# Side-chain swaps in a nanobody against an EthD domain protein

The target was an EthD domain-containing protein from Hyphomicrobiales: MKAQYAKRIGFLTKREDMTKEHFVQHWRTVHAQLCKKIPGLKRYAINFIDRDVYPNAGYDGFSELWFESKEAHDASFSSPEGKTLLADLPNFTSTICGVIAYEERFIWPADDGLGSEARLDTGH

The starting binder was a nanobody (VHH): EVQLVESGGGLVQPGRSLTLSCAASGFTNNNIAKGWYRQAPGKQRELVAAIDSEDIIIADSVKGRFTISRDNAKNSIYLQMNSLRPEDTALYYCAAYDIDRIIIYWGQGTQVTVSS

Computed backbone of the complex, before any changes:
């Protein structure tokens, strides 16, 4: 359709025996550094959810990983780097739920049109 | 219902060997990676070894002493632990991750204690 990228979204819950601070630190450092090494990754962000404010969210955060296609995503997670990344998940999570989504962008990235829609293509 | 059941833990002397087993049941697809993780009291959980249909990962701290293997007919993985040291003392967990659904399952753990 309009989407040029496939986005992997991974929802994570913290292990019950882990503090929130240790969960954030492991994800922000260890897991994120492994994630930055996977091939074909175009953009990467992690998002922490305050479950006291949003008790119905069901997760402690979610990652966003952009690939140029579903095929690029699949190849990335089949790579040695991708397998190492996946093997780290049980170190700090109790549950995960992952999806692949295809963004439709309406206002992106600047509201006034400077750096409009093309900035999120593979070259940027 | 997915279940992972660890066995084979126990108390052993330094330099001895143990084999841990993890029997998996309830999986409906073949794209599952499995692994062994350990956590000592007061420490963070760490990867020990993982295996999927194509590849094996072994943590540097146990390379040369531990090996991982699988028996697909029994839906089981094994951790062969040789030349055990006191620092290998930990609760050992089996985990499985469904690569297609991006879901992790884990067992309750089996204790390994290495003491002189």
């Amino acid at each position: 359709m309009k989407a040029q990228y496939a986005k992997r979204i991974g929802f994570l819950t913290k292990r019950e025996d882990m503090t929130k601070e240790h969960f954030v630190q492991h994800w922000r450092t260890v897991h994120a550094q492994l994630c930055k090494k996977i091939p074909g990754l175009k953009r990467y962000a992690i998002n922490f959810i305050d479950r006291d404010v949003y008790p119905n969210a069901g997760y402690d955060g979610f990652s966003e990983l952009w690939f140029e296609s579903k095929e690029a995503h699949d190849a990335s997670f089949s790579s040695p780097e991708g397998k190492t990344l996946l093997a780290d998940l049980p170190n700090f999570t109790s549950t995960i739920c992952g999806v692949i989504a295809y963004e439709e962008r309406f206002i992106w990235p600047a509201d006034d049109g400077l750096g409009s829609e093309a900035r999120l293509d593979t070259g940027h | 219902e997915v279940q992972l059941v660890e066995s084979g833990g126990g108390l052993v002397q330094p330099g001895r060997s143990l084999t841990l087993s993890c029997a998996a049941s309830g999986f409906t697809n073949n794209n599952i990676a499995k692994g062994w993780y350990r956590q000592a009291p007061g420490k963070q959980r760490e990867l020990v070894a993982a295996i999927d249909s194509e590849d094996i990962i072994i943590a540097d701290s146990v390379k040369g002493r531990f090996t991982i293997s699988r028996d697909n007919a029994k839906n089981s993985i094994y951790l062969q632990m040789n030349s055990l040291r006191p620092e290998d003392t930990a609760l050992y967990y089996c985990a499985a991750y469904d690569i297609d659904r991006i879901i992790i399952y884990w067992g309750q753990g089996t204790q390994v204690t290495v003491s002189s």

The site on the target included a helical stretch from Lys83 to Asn91, strand residues such as Arg8, Ile96 and Gly98, and a loop carrying Arg15. The nanobody met it with framework residues and with its binding loops CDR2 and CDR3. Numbering is sequential along each chain and follows no antibody scheme.

All structures and outcomes described here were predicted by computation, and none was measured. Each variant was made from the running best, initially the starting design, and compared with it.

## CDR3 and neighbouring CDR1

The CDR3 swap Y97I was predicted to be beneficial. Tyr97 had rested against the target's Leu86 and Ala87, whereas isoleucine touched Leu86 and Pro90. A compact aliphatic side chain may have suited this nonpolar helix face better than a large ring with a hydroxyl group. The variant became the running best.

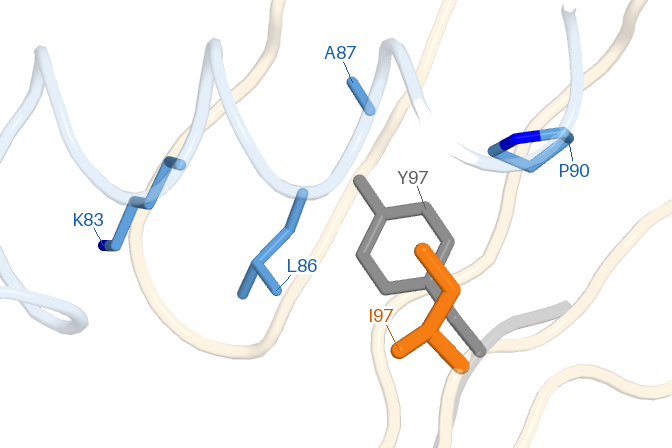
Y97I beside target Leu86, Ala87 and Pro90, with the old side chain in gray, the new one in orange and target residues in blue. The close-ups each come from a single predicted structure, whose polar contacts are dashed; the text follows the consensus of the predictions, so the two can differ.

With A95L, also in CDR3, predicted binding was much weaker. Ala95 had set its methyl group against the target's Pro90, and the leucine variant could not be placed reliably on the target. There was probably too little room for a larger side chain.

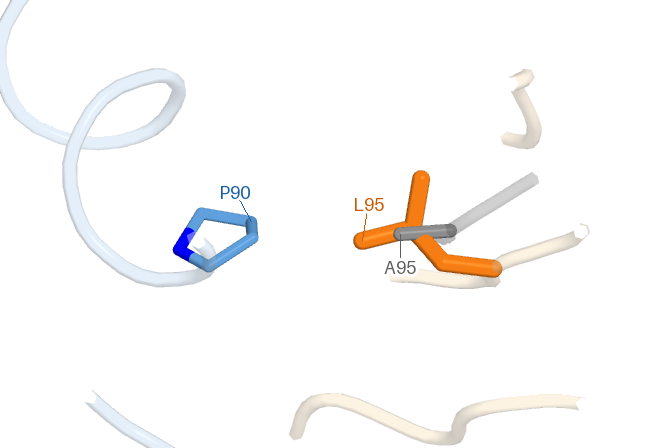
A95L shown with target Pro90.

K34M, in CDR1, gave a poorer predicted binder. Lys34 had made no consistent contact with the target, and the modelled complex with methionine was uncertain, so the contacts did not explain the loss.

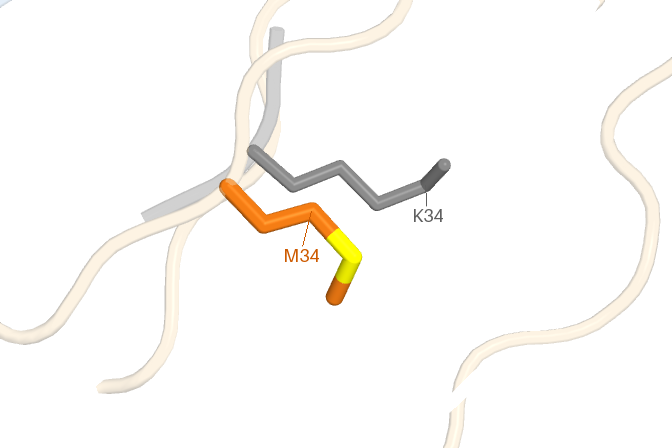
K34M, with no target residue near enough to be drawn.

The variant carrying I104L in CDR3 was predicted to bind far more tightly. Ile104 had touched the target's Leu89, Pro90 and Ile96, and leucine kept the latter two while exchanging Leu89 for Thr93. The binder's Ile97 took up the contact with Leu89, although other contacts lapsed, including a hydrogen bond from binder Gln39 to target Arg15. Leucine is the same size as isoleucine but branches farther from the backbone, so the gain probably came from shape. Leu104 joined Ile97 in the running best.

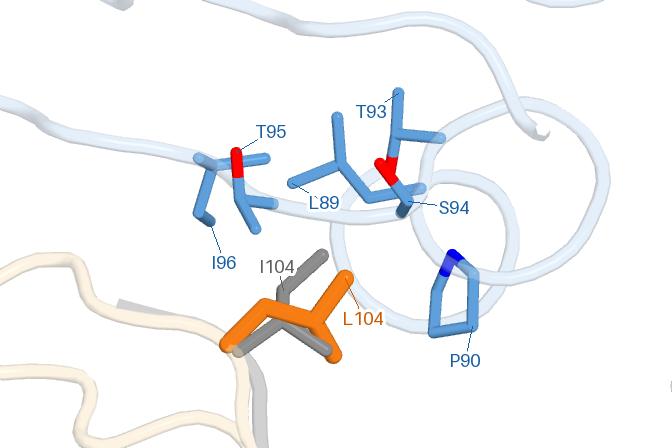
I104L among target Leu89, Pro90, Thr93 and Ile96.

I99P, in the same loop, was predicted to be strongly deleterious. Ile99 had leaned on the target's Leu86, but proline found no lasting partner, and the binder's Ile102 lost touch with target Val99. Proline restricts the backbone, so it may have distorted CDR3 as well as removing a nonpolar contact.

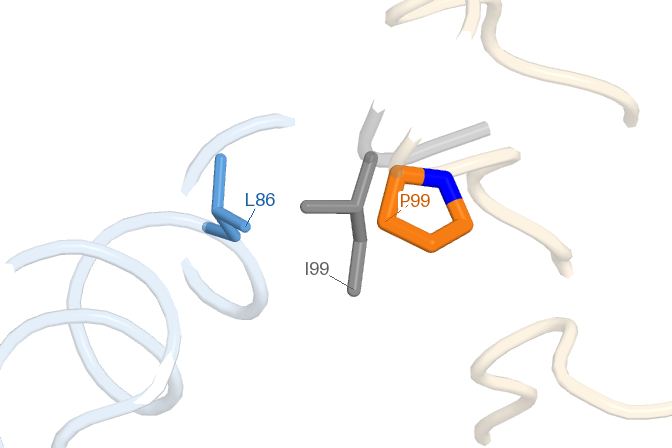
I99P shown with target Leu86.

Placing an aromatic ring in CDR3 with L104F made predicted binding much weaker. Phenylalanine still reached the target's Pro90 and Ile96, with Leu89 in place of Thr93. However, binder Ala95 parted from target Pro90 and binder Ile97 from target Leu89. The ring may have pushed its neighbours off the helix, at a cost that new framework contacts did not repay.

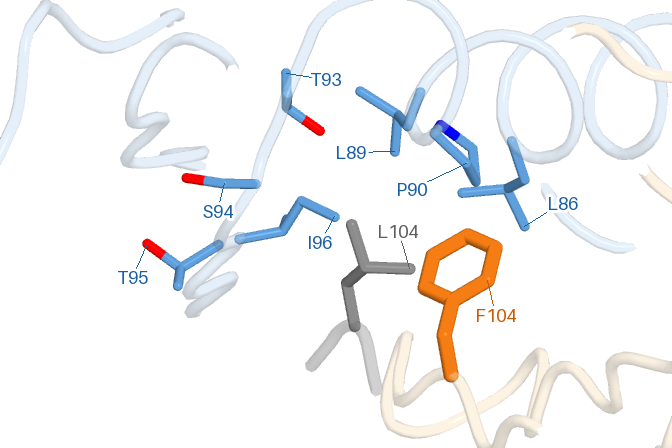
L104F among target Leu89, Pro90, Thr93 and Ile96.

The A95Y variant was expected to be a far weaker binder. Where alanine had fitted against the target's Pro90, tyrosine left the model without a trustworthy arrangement of the two proteins. Together with the leucine result, this suggested a tight space at the base of CDR3.

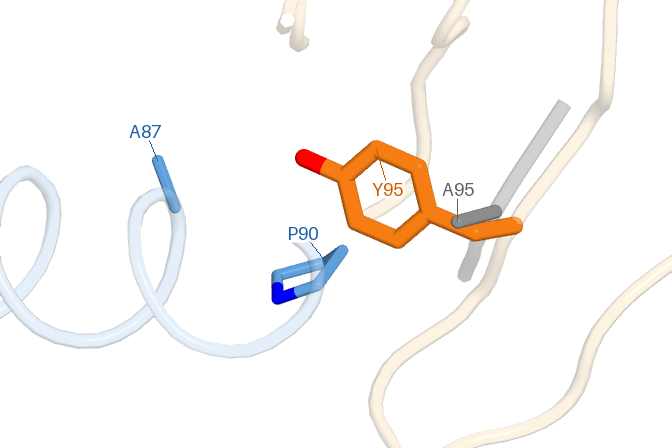
A95Y beside target Ala87 and Pro90.

## CDR2 and the target's Lys83

In CDR2, I57K produced a much poorer predicted binder. Ile57 had only grazed the target's Lys83, Thr84 and Ala87, and lysine held no stable contact with the target. A positive charge so near Lys83 was plausibly unwelcome, and the light nonpolar contact may also have mattered.

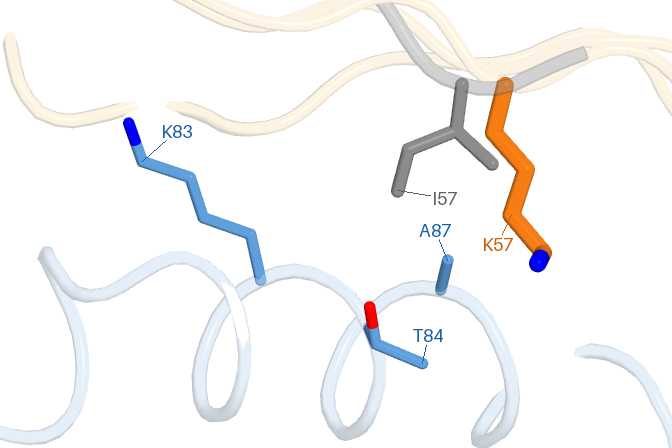
I57K near target Lys83, Thr84 and Ala87.

Predicted binding was much weaker with D52S, also in CDR2. Asp52 had formed a salt bridge, a pairing of opposite charges, with the target's Lys83. Serine stayed against that lysine, with a backbone hydrogen bond in place of the bridge. Losing the charge pair may have been costly in this particular design, although one comparison could not make that a rule.

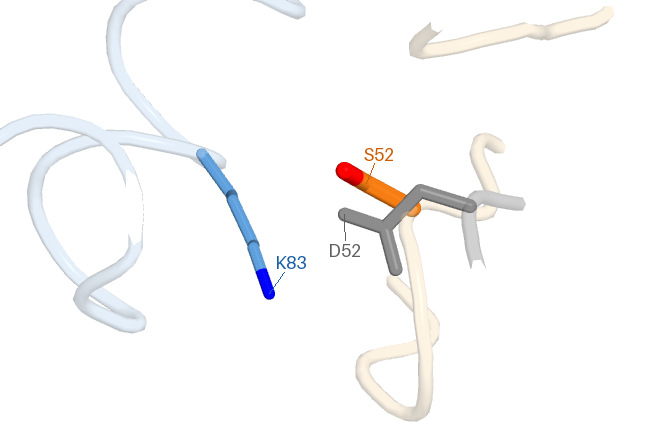
D52S shown with target Lys83.

The nearby charge reversal D55K was predicted to be deleterious. Asp55 had made its own salt bridge to the target's Lys83. Lysine still touched Lys83 and also reached target Pro80, but the added contact probably could not offset turning an attraction into a repulsion.

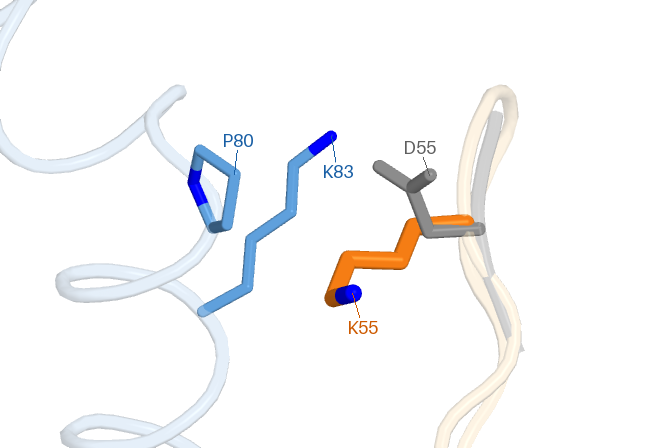
D55K beside target Pro80 and Lys83.

## CDR3 along the target's strands

With L104D, the nanobody was predicted to bind far more weakly. Leucine had nestled among the target's Pro90, Thr93 and Ile96, and aspartate kept none of these contacts. Binder Ile97 also lost target Leu89, and binder Ile102 lost target Arg8. Stripping water from a charged group is costly, and this largely nonpolar patch presumably offered little in return.

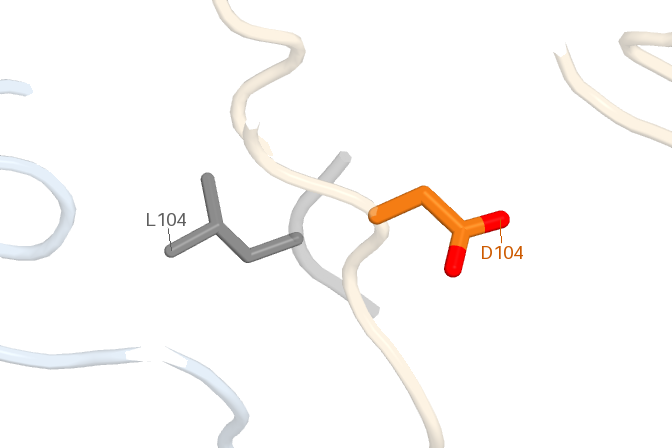
L104D, with the old binder laid onto the new pose and no target residue close enough to be drawn.

I102Q was predicted to be strongly deleterious. Ile102 had lain against the target's Arg8, Gly98 and Val99, with a hydrogen bond between its backbone and that of Gly98. Glutamine preserved most of this and added a hydrogen bond to Arg8, but lost Val99. A new hydrogen bond often just replaces one to water, and here it was apparently worth less than the nonpolar packing.

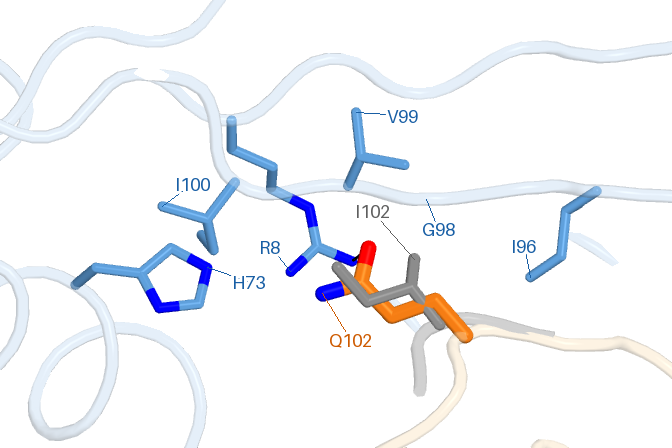
I102Q beside target Arg8, Gly98 and Val99.

## Around the target's helical stretch

Back in CDR2, I57H gave a far poorer predicted binder. Isoleucine had brushed the target's Lys83, Thr84 and Ala87, while the histidine variant had no dependable placement from which to read contacts. Both replacements tried here were larger and more polar, which suggested a preference for a modest nonpolar side chain.

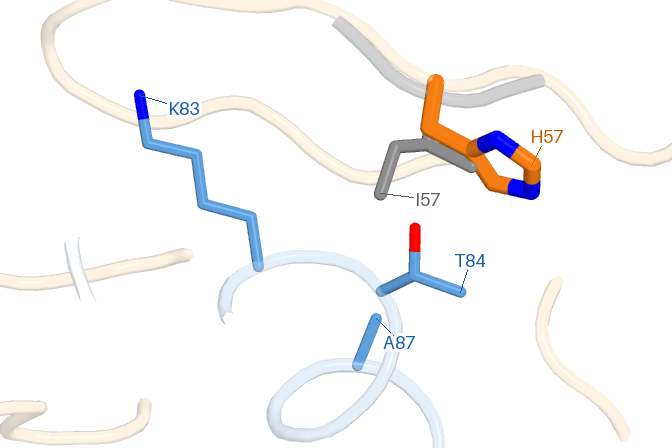
I57H near target Lys83, Thr84 and Ala87, with the variant laid onto the earlier design's pose.

In CDR1, A33L made predicted binding stronger. Ala33 had not engaged the target consistently, whereas leucine reached its Leu86 and Ala87. The longer side chain probably filled open space beside the helix, in contrast to the same swap at binder position 95. Leu33 was carried forward with Ile97 and Leu104.

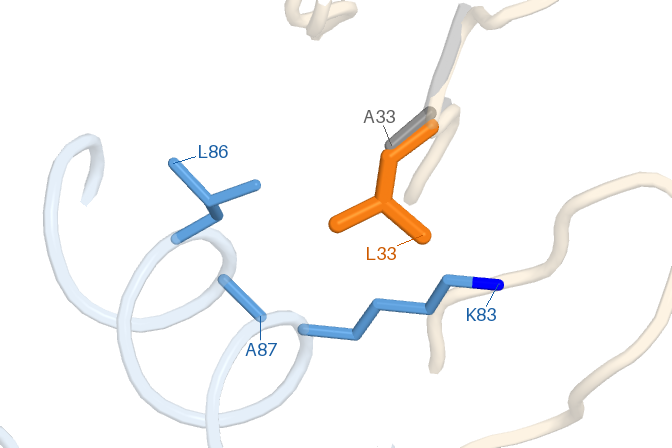
A33L beside target Lys83, Leu86 and Ala87.

D52S, repeated on this new running best, was predicted to be about neutral. Serine replaced the salt bridge to the target's Lys83 with a hydrogen bond, and binder Gln44 lost its hydrogen bond to target His22. The same swap had been very costly before, and the two parent designs differed only at position 33. Leu33 may therefore have made the charge pair less necessary. The running best kept Asp52.

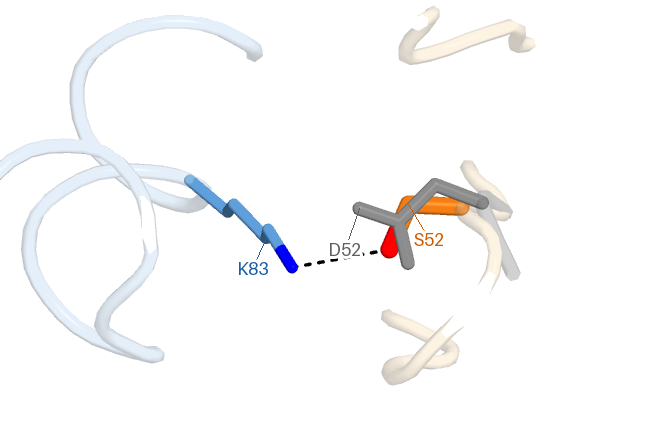
D52S in the Leu33 design, shown with target Lys83.

Restoring the starting CDR3 residue with L104I gave a variant expected to be a much weaker binder. Both side chains touched the target's Pro90 and Ile96, but with isoleucine, binder Ala95 lost target Pro90 and binder Leu33 traded target Leu86 for Lys83. This agreed with the forward swap and suggested that branching at position 104 affected how the wider interface settled.

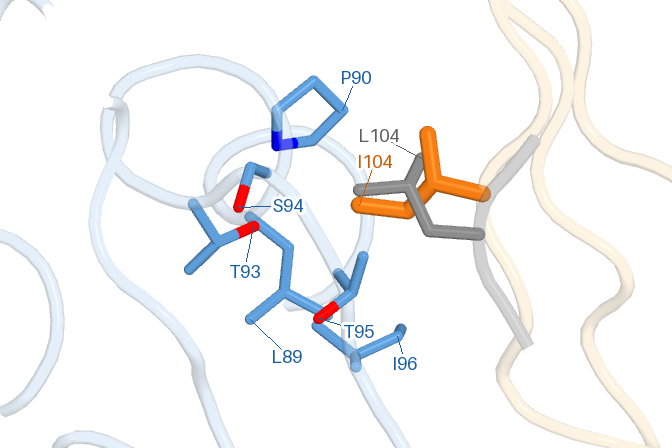
L104I among target Leu89, Pro90, Thr93 and Ile96.

The CDR2 swap D52Q left predicted binding about the same. Glutamine hydrogen-bonded to the target's Lys83 where aspartate had formed a salt bridge, and binder Leu33 shifted from target Leu86 to Lys83. As with serine, an uncharged polar partner seemed sufficient once Leu33 was present. The swap was not kept.

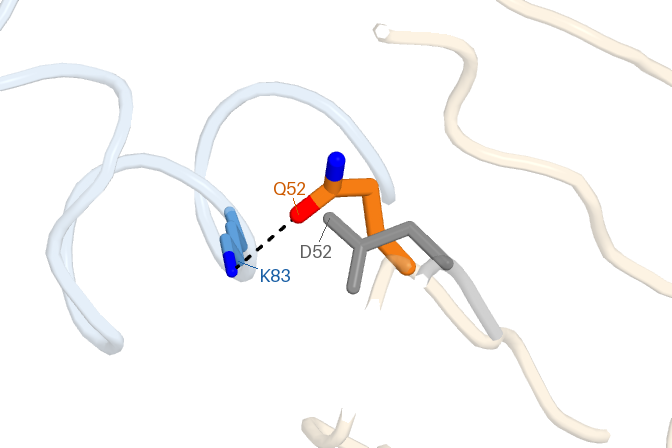
D52Q shown with target Lys83.

## The whole interface

The best design overall carried A33L, Y97I and I104L, and was predicted to bind far more tightly than the start, with a confidently modelled interface.

Its sequence was: EVQLVESGGGLVQPGRSLTLSCAASGFTNNNILKGWYRQAPGKQRELVAAIDSEDIIIADSVKGRFTISRDNAKNSIYLQMNSLRPEDTALYYCAAIDIDRIILYWGQGTQVTVSS

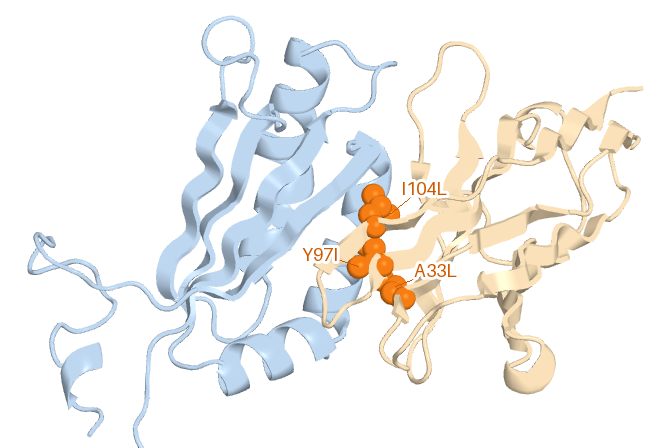
The final complex, with the target in pale blue, the binder in pale orange and the side chains that differ from the start as orange spheres.

The predictions favored aliphatic side chains of the right shape over the target's Leu86, Ala87, Leu89, Pro90 and Ile96. On the binder, that meant leucine at 33 and 104, isoleucine at 97 and 99, and a small alanine at 95. Binder Ile102 extended the interface along the target's strands. The framework residues Tyr37 and Trp106 also lay against target Pro90, although neither was varied.

Around the target's Lys83, the predictions favored aspartate at binder position 55 and isoleucine at 57. Aspartate was the safest choice at 52, with serine or glutamine tolerated alongside Leu33.

They disfavored bulk at binder position 95, proline at 99, glutamine at 102, methionine in place of Lys34, lysine at 55 or 57, and histidine at 57. At 104, a ring, a negative charge and even leucine's isomer were all predicted to bind far more weakly, so fit appeared to matter there as well as nonpolar character.